The starting design is a nanobody modelled against an NAD(P)-binding domain-containing protein from Burkholderiales. All structures and binding effects described here are computational predictions, with no experimental measurements behind them.

Target: MKIGIIGTGNIGGALARKLSAAGHDVRVANSSGTEGARAFAREIGAEPTDVHGAVASVNVIILAIPLPAMRELPAHLFD

Starting nanobody: QVQLVESGGGLVQAGGSLRLSCAASGFISRLAIIYWYRQAPGKEREWVAAIELLFGLTEYADSVKGRFTISRDNAKNTVYLQMNSLKPEDTAVYYCYVYQSREYWGQGTQVTVSA

Computed backbone of the complex, before any changes:
């Protein structure tokens, strides 16, 4: 299953680890873009991406970010 | 369509306890994350706690750690917030929230903690 996760904090990071370990194709994005997600993604065997890559052509999108950070997402991200 | 309905709020003395419920109607994915937020008069809405429904992983704001416990009952589509050792500064309207294709907020339930 292809899973996009926006947010690599406590819950988002733990979900990404567990779902990646279970053999899912996990993409992770955080506020620092693809480069900022790279170290964490490499650690867990997930794909680093920006928010656009986390929602593109995935089966499920998980938003693991607080409300203020959601307002910083691109206006048409989910279109 | 998802609807979220909070309940269990009320007036309680400092040091007391309350248990809030967030009942969901409609489909909620087991990959969803349910949040509790609160808003005191004249303040911005602030995050309190979160639970993800698949594994039961939880996270808490520093101001409530050790006093509040979030839990879920997936069979009842319900998330709970057990609030212990309540303080006057916990007084607020409490909302549950989920993002699933779009934002869904409950109507809120008032918690008032008297000194």

Both chains are numbered sequentially, without an antibody numbering scheme. The nanobody covers a largely hydrophobic surface. In CDR1, L31 and I33 lie against the target's strand around I62, and Y35 hydrogen-bonds to the backbone of its L63. CDR2 follows the target helix running from N10 to L19. Framework residues Y37 and W105 meet the target's L67, while CDR3 rests on its L63, M70 and F78. Each variant is built on, and compared with, the best design so far: the template.

## Variant 1: A50F, T58S, E59V

In CDR2, A50 and T58 graze the target's I11, and E59 lies against N10 and I11. With all three substituted, the nanobody is a far poorer predicted binder. No reliable pose emerges, and the blame cannot be assigned to any one substitution.

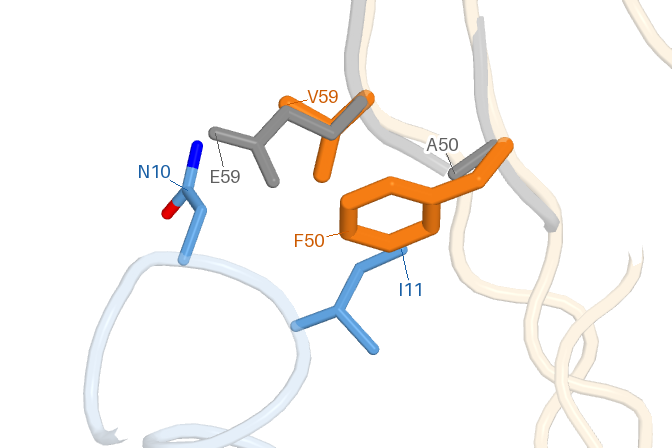
E59V and A50F laid onto the template's pose near target N10 and I11, with old side chains gray, new ones orange and target residues blue. Only one of the repeated predictions is pictured each time, with dashes for its possible hydrogen bonds; the text counts only contacts that most of the models share.

## Variant 2: A50Y, Y99L, E103V

Tyrosine replaces A50, and two CDR3 residues change: Y99, which sits on target L63, M70 and F78, and E103, which brushes L67. The modelled interaction gets much weaker, and the binding geometry becomes uncertain. Crowding at 50 or the lost ring at 99 could each contribute.

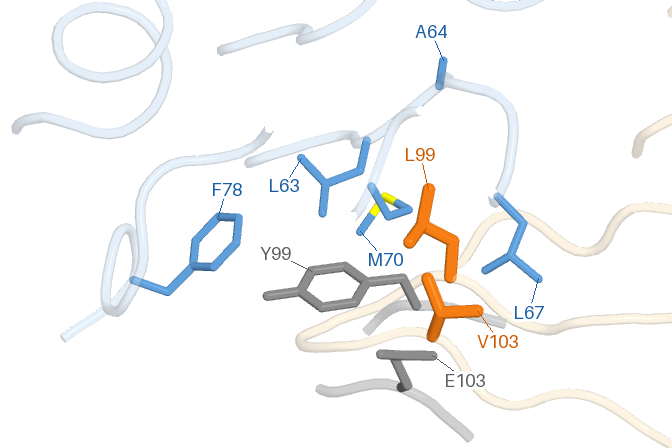
Y99L and E103V with target L63, A64, L67, M70 and F78.

## Variant 3: L31W

CDR1's L31 rests on target L19, V60 and I62. Tryptophan here makes a better predicted binder and enters the template. It keeps those partners and adds M1 and I3, so the broad indole probably covers hydrophobic surface beyond leucine's reach.

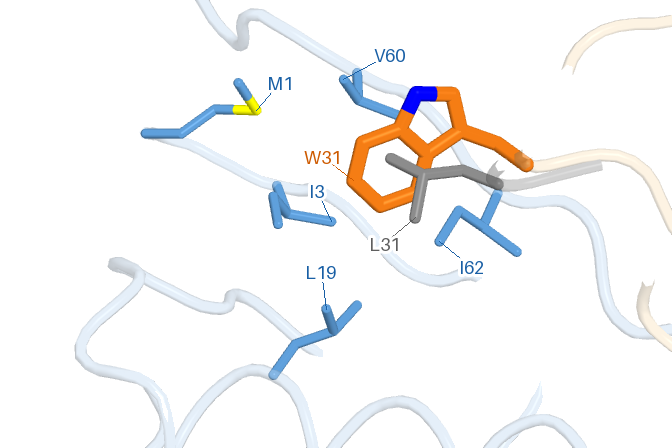
L31W with target M1, I3, L19, V60 and I62.

## Variant 4: Y35R

In the current template, CDR1's Y35 hydrogen-bonds to the backbone of target I65. Arginine weakens the modelled interaction sharply, leaving no trustworthy pose. Although it can donate hydrogen bonds, its charge is probably costly to bury in such nonpolar surroundings.

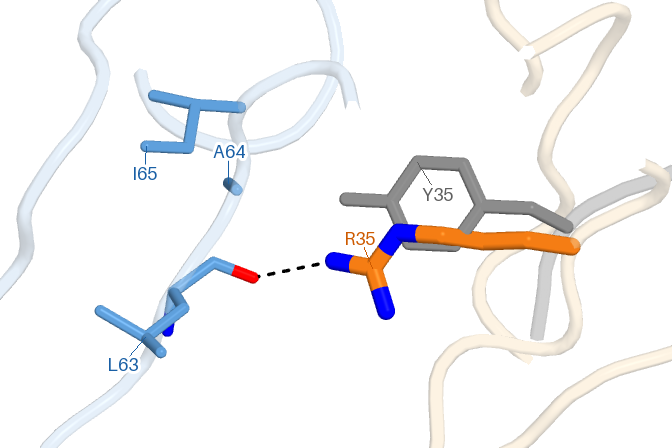
Y35R with target L63, A64 and I65.

## Variant 5: T58D

T58 in CDR2 makes only glancing contact with target I11. Predicted binding is essentially unchanged with aspartate, and threonine stays. The contact remains marginal, suggesting a position exposed enough to tolerate a charge.

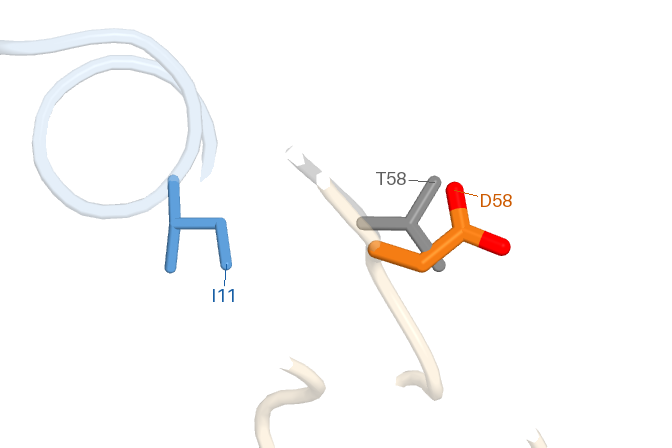
T58D beside target I11.

## Variant 6: A50D

A50, which also just reaches target I11, is now substituted alone. The result is a much poorer predicted binder that cannot be placed with confidence. Phenylalanine, tyrosine and aspartate here have all accompanied this result, so the site may need a small, uncharged residue, though only aspartate is tested in isolation.

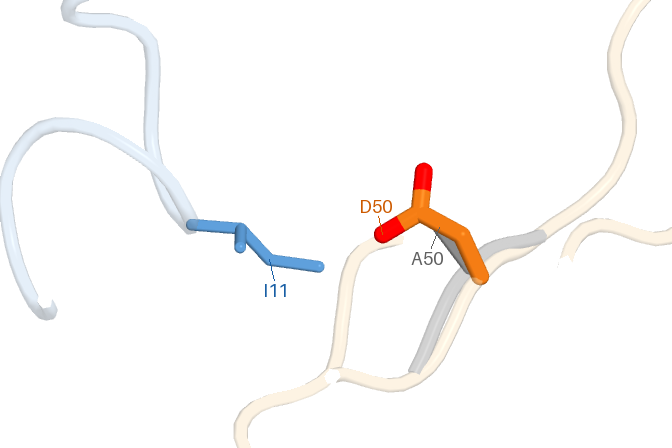
A50D laid onto the template's pose beside target I11.

## Variant 7: Y99W

CDR3's Y99 leans on target L63 and M70 in this template. With tryptophan the modelled interaction gets stronger, and the substitution is kept. W99 contacts I61, L63 and F78, apparently reaching further across the hydrophobic patch. The gain comes despite the loss of the nanobody's Y35 hydrogen bond to I65.

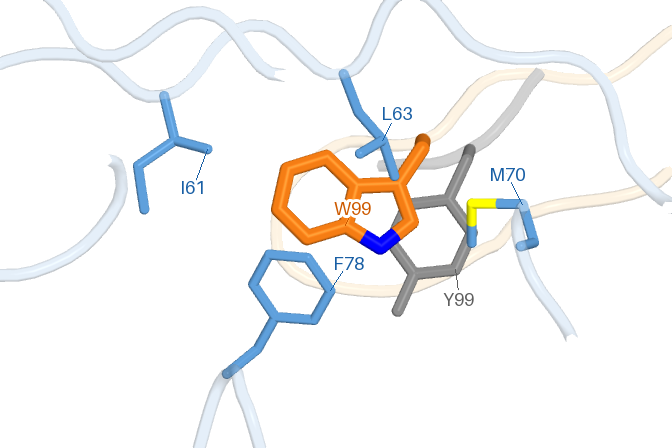
Y99W with target I61, L63, M70 and F78.

## Variant 8: L57M, S101G

L57 in CDR2 lies along target A14, L15 and K18, while S101 in CDR3 skims F78. This variant is a better predicted binder, and both substitutions carry forward. The contacts stay the same and do not explain why. Flexible methionine may fit the helix more closely, or glycine may relax the loop.

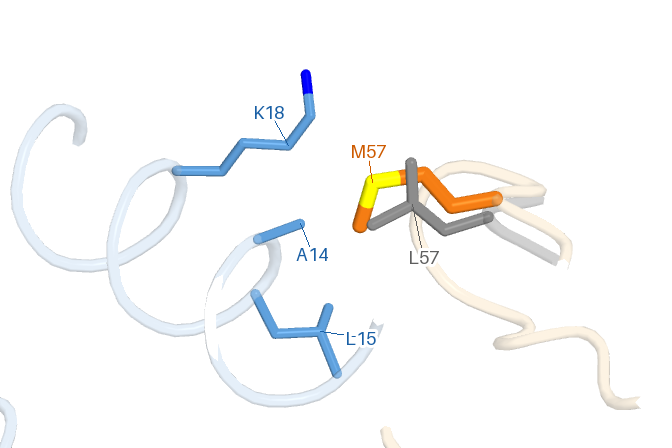
L57M with target A14, L15 and K18.

## Variant 9: E103Y

CDR3's E103 sits at the fringe of target L67 and M70. Tyrosine leaves the modelled interaction about level, so the template is unchanged. The ring does settle onto M70, but extra packing at this edge seems to offer no net benefit.

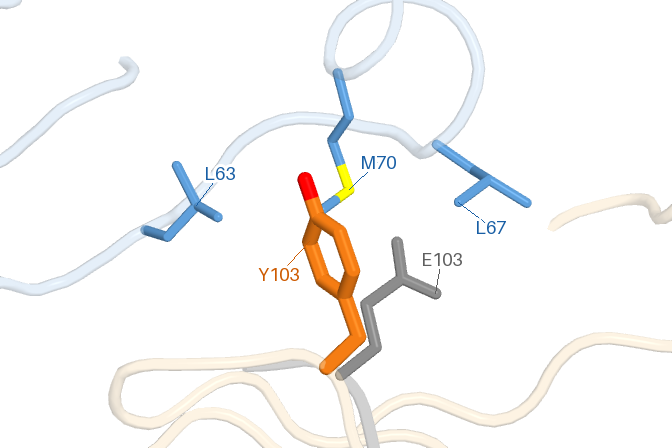
E103Y with target L63, L67 and M70.

## Variant 10: Y97I, G101Y, E103R

All three CDR3 residues make light contacts, Y97 and E103 with target L67 and M70, and G101 with F78. Substituting them gives a markedly poorer predicted binder. Y101 lies against F78 and hydrogen-bonds to its backbone, but the nanobody's W99 loses I61 and its W105 loses L67. The new contact may come at the expense of the loop's overall fit.

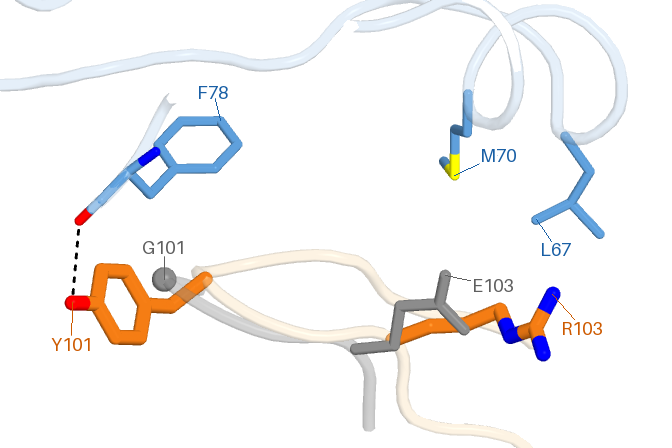
G101Y and E103R with target L67, M70 and F78.

## Variant 11: W99F

W99 spans target I61, L63, M70 and F78 in the current model. Phenylalanine makes the modelled interaction far weaker. It retains everything except I61, which tyrosine also missed, suggesting that the indole's extra reach matters more than aromaticity alone.

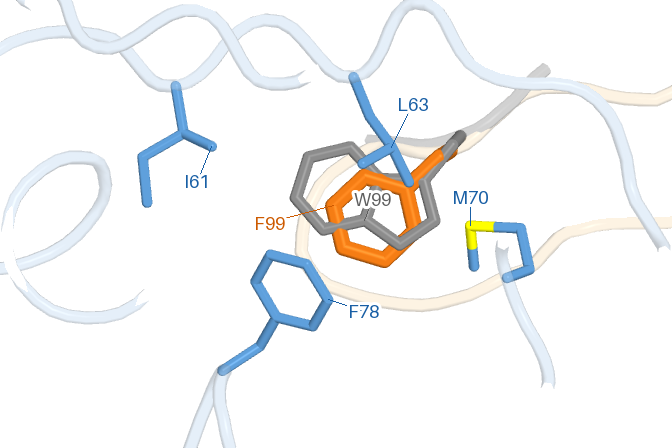
W99F with target I61, L63, M70 and F78.

## Variant 12: W31L, M57L, W99L

Leucine replaces W31 on the target patch around I3 and I62, M57 on the helix around L15, and W99 between I61 and F78. The nanobody becomes a far poorer predicted binder, with no dependable pose. Removing both tryptophans is the likely cause, given their individual results.

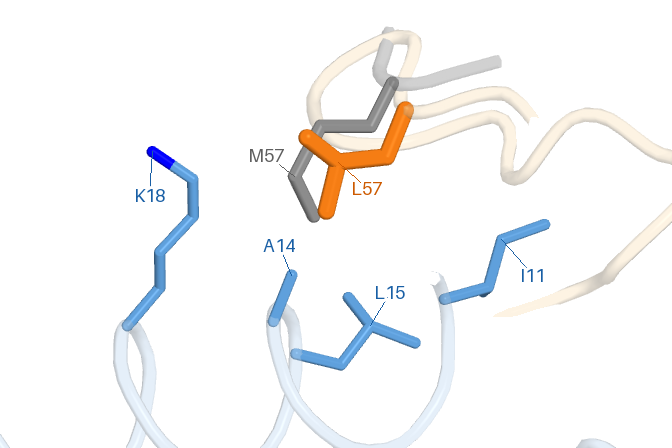
M57L with target I11, A14, L15 and K18.

## Variant 13: E52Q, L54W

In CDR2, E52 lies across target I11 and L15, and L54 brushes L19. The modelled interaction gets weaker with this pair. Q52 keeps the same neighbors and W54 finds no lasting contact, although the nanobody's W31 picks up target H24. The contacts do not reveal which substitution is responsible.

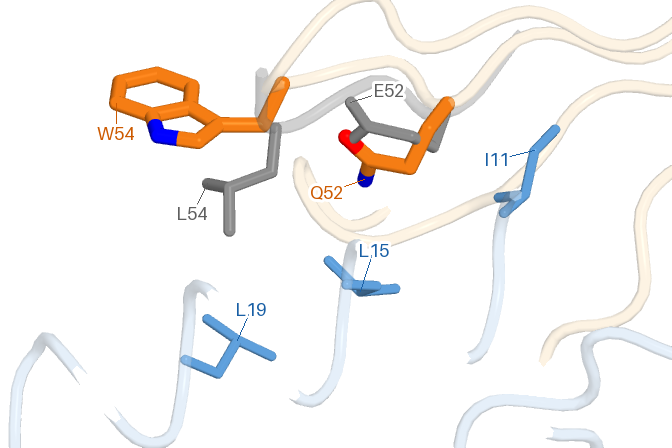
E52Q and L54W with target I11, L15 and L19.

## Variant 14: I51Q, T58V, Y97F

CDR2's I51 and T58 only graze target I11, as CDR3's Y97 does L67 and M70. Together the substitutions yield a better predicted binder, which becomes the template. Q51 has no persistent contact and V58 remains peripheral, while F97 sits firmly on M70. Shedding a hydroxyl beside methionine could help, but that effect is not isolated.

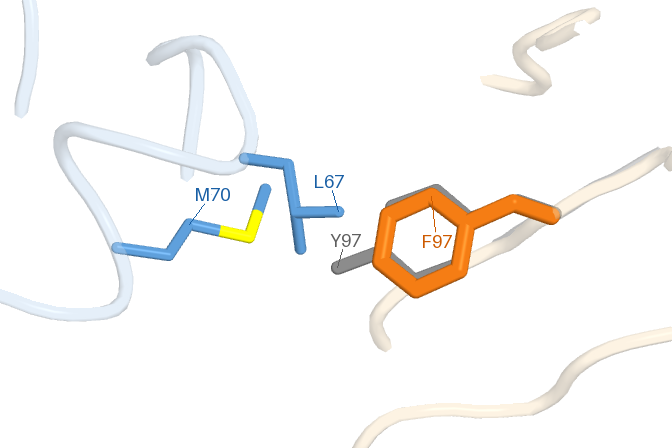
Y97F with target L67 and M70.

## Variant 15: I33F

CDR1's I33 nestles against target I11 and A64. Phenylalanine gives a poorer predicted binder. It adds L15, and other nanobody residues gain contacts with L67 and M70, but W99 loses I61 and F78. The larger ring may shift the nanobody enough to unseat that tryptophan.

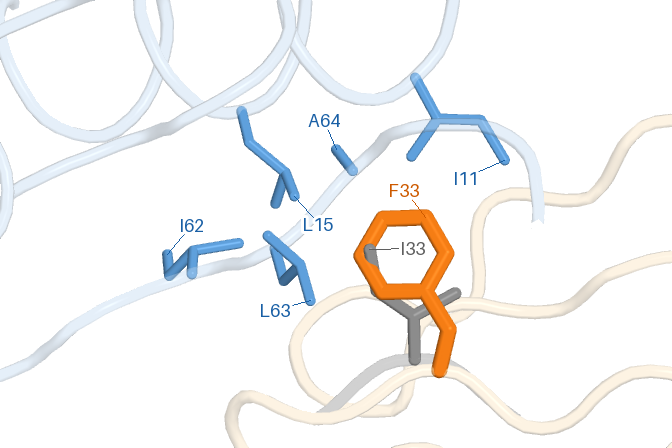
I33F with target I11, L15, I62, L63 and A64.

## Variant 16: Y35P, F97N, W99Y

Three aromatics change: Y35, now lightly touching target L63, A64 and I65; F97, on M70; and W99, on I61, L63 and F78. The modelled interaction weakens greatly. P35 and N97 make no stable contact, and Y99 holds only L63 and M70. Much hydrophobic packing is gone, and proline may also distort the nanobody's strand.

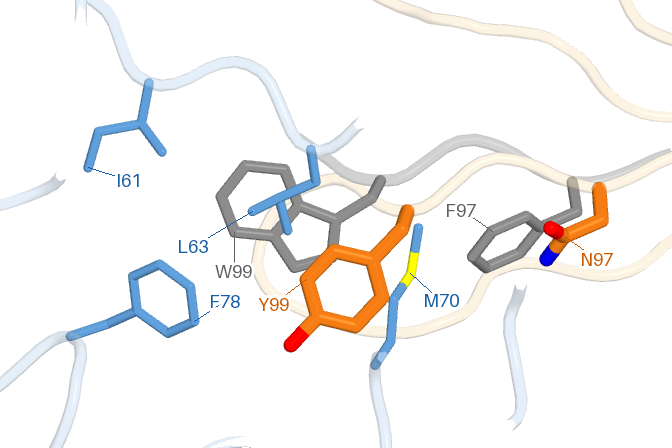
W99Y and F97N with target I61, L63, M70 and F78.

## Variant 17: Y35W

Y35 sits loosely against the target loop from L63 to I65. Tryptophan strengthens the modelled interaction and is adopted. W35 presses on I65 and P66, and the nanobody's E103 gains M70. The indole probably fills space that tyrosine left open, with proline offering a favorable surface for the ring.

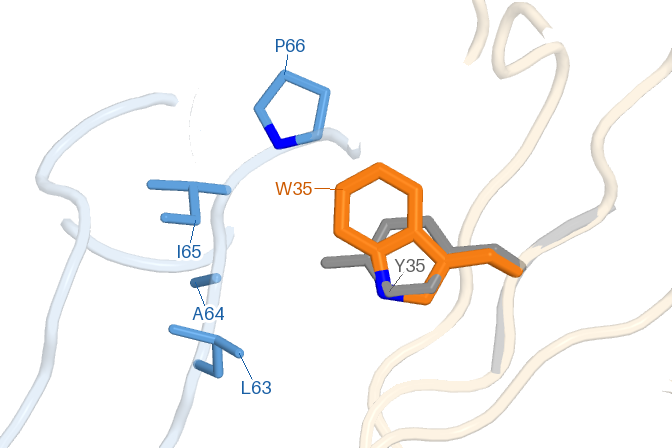
Y35W with target L63, A64, I65 and P66.

## Variant 18: W35F

Phenylalanine replaces W35, which rests on target I65 and P66. This variant is a poorer predicted binder. F35 only skims L63 and I65, and a new contact between the nanobody's I33 and target I62 does not compensate. Size again appears to matter.

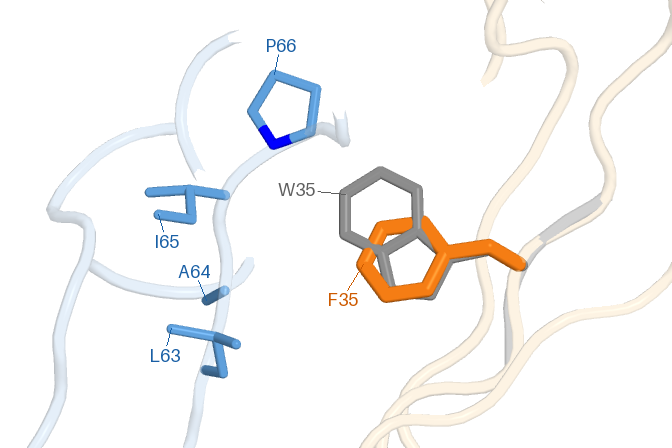
W35F with target L63, A64, I65 and P66.

## Variant 19: E52M

CDR2's E52, lying on target I11 and L15, becomes methionine. The modelled interaction gets weaker, even though a nonpolar chain might seem suited to these neighbors. M52 keeps both, but the nanobody's I33 trades I11 for L15 and I62, W35 gains I11, and E59 loses a hydrogen bond to N10. Glutamate may help hold this region in register.

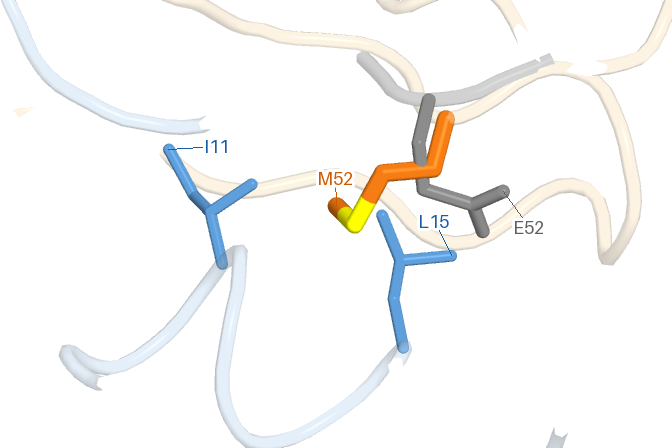
E52M with target I11 and L15.

## What this target wants

The best design is variant 17, a far better predicted binder than the start, with a confidently modelled interface. It carries L31W, Y35W, I51Q, L57M, T58V, Y97F, Y99W and S101G.

Final nanobody: QVQLVESGGGLVQAGGSLRLSCAASGFISRWAIIWWYRQAPGKEREWVAAQELLFGMVEYADSVKGRFTISRDNAKNTVYLQMNSLKPEDTAVYYCFVWQGREYWGQGTQVTVSA

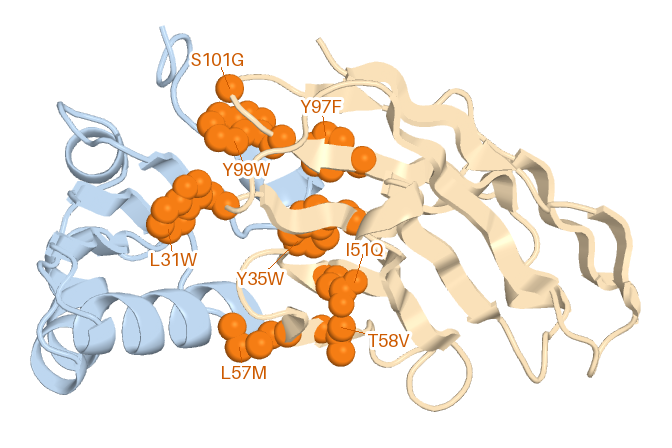
The final complex, with the target pale blue, the nanobody pale orange and side chains that differ from the start as orange spheres.

Above all, the predictions favor tryptophan at three nanobody positions, each supported by a single substitution: 31 on the target's M1, I3, L19, V60 and I62; 35 on I65 and P66; and 99 on I61, L63, M70 and F78.

Around these, the models favor a compact aliphatic residue at 33 and retain hydrophobic F55 and M57 along the target helix, with F97 on M70. Framework residues Y37, R45, W47 and W105 enclose the target's P66 and L67, with Y37 hydrogen-bonding to the L67 backbone. Glutamate is preferred at 52, while E59 hydrogen-bonds to target N10 and E103 forms a salt bridge with R71, though tyrosine served about as well at 103 in an earlier template.

The predictions argue against smaller side chains at the tryptophan sites, arginine at 35, phenylalanine at 33, and aspartate or possibly bulky rings at 50. They also discourage adding contacts that pull W99 away from the target's I61.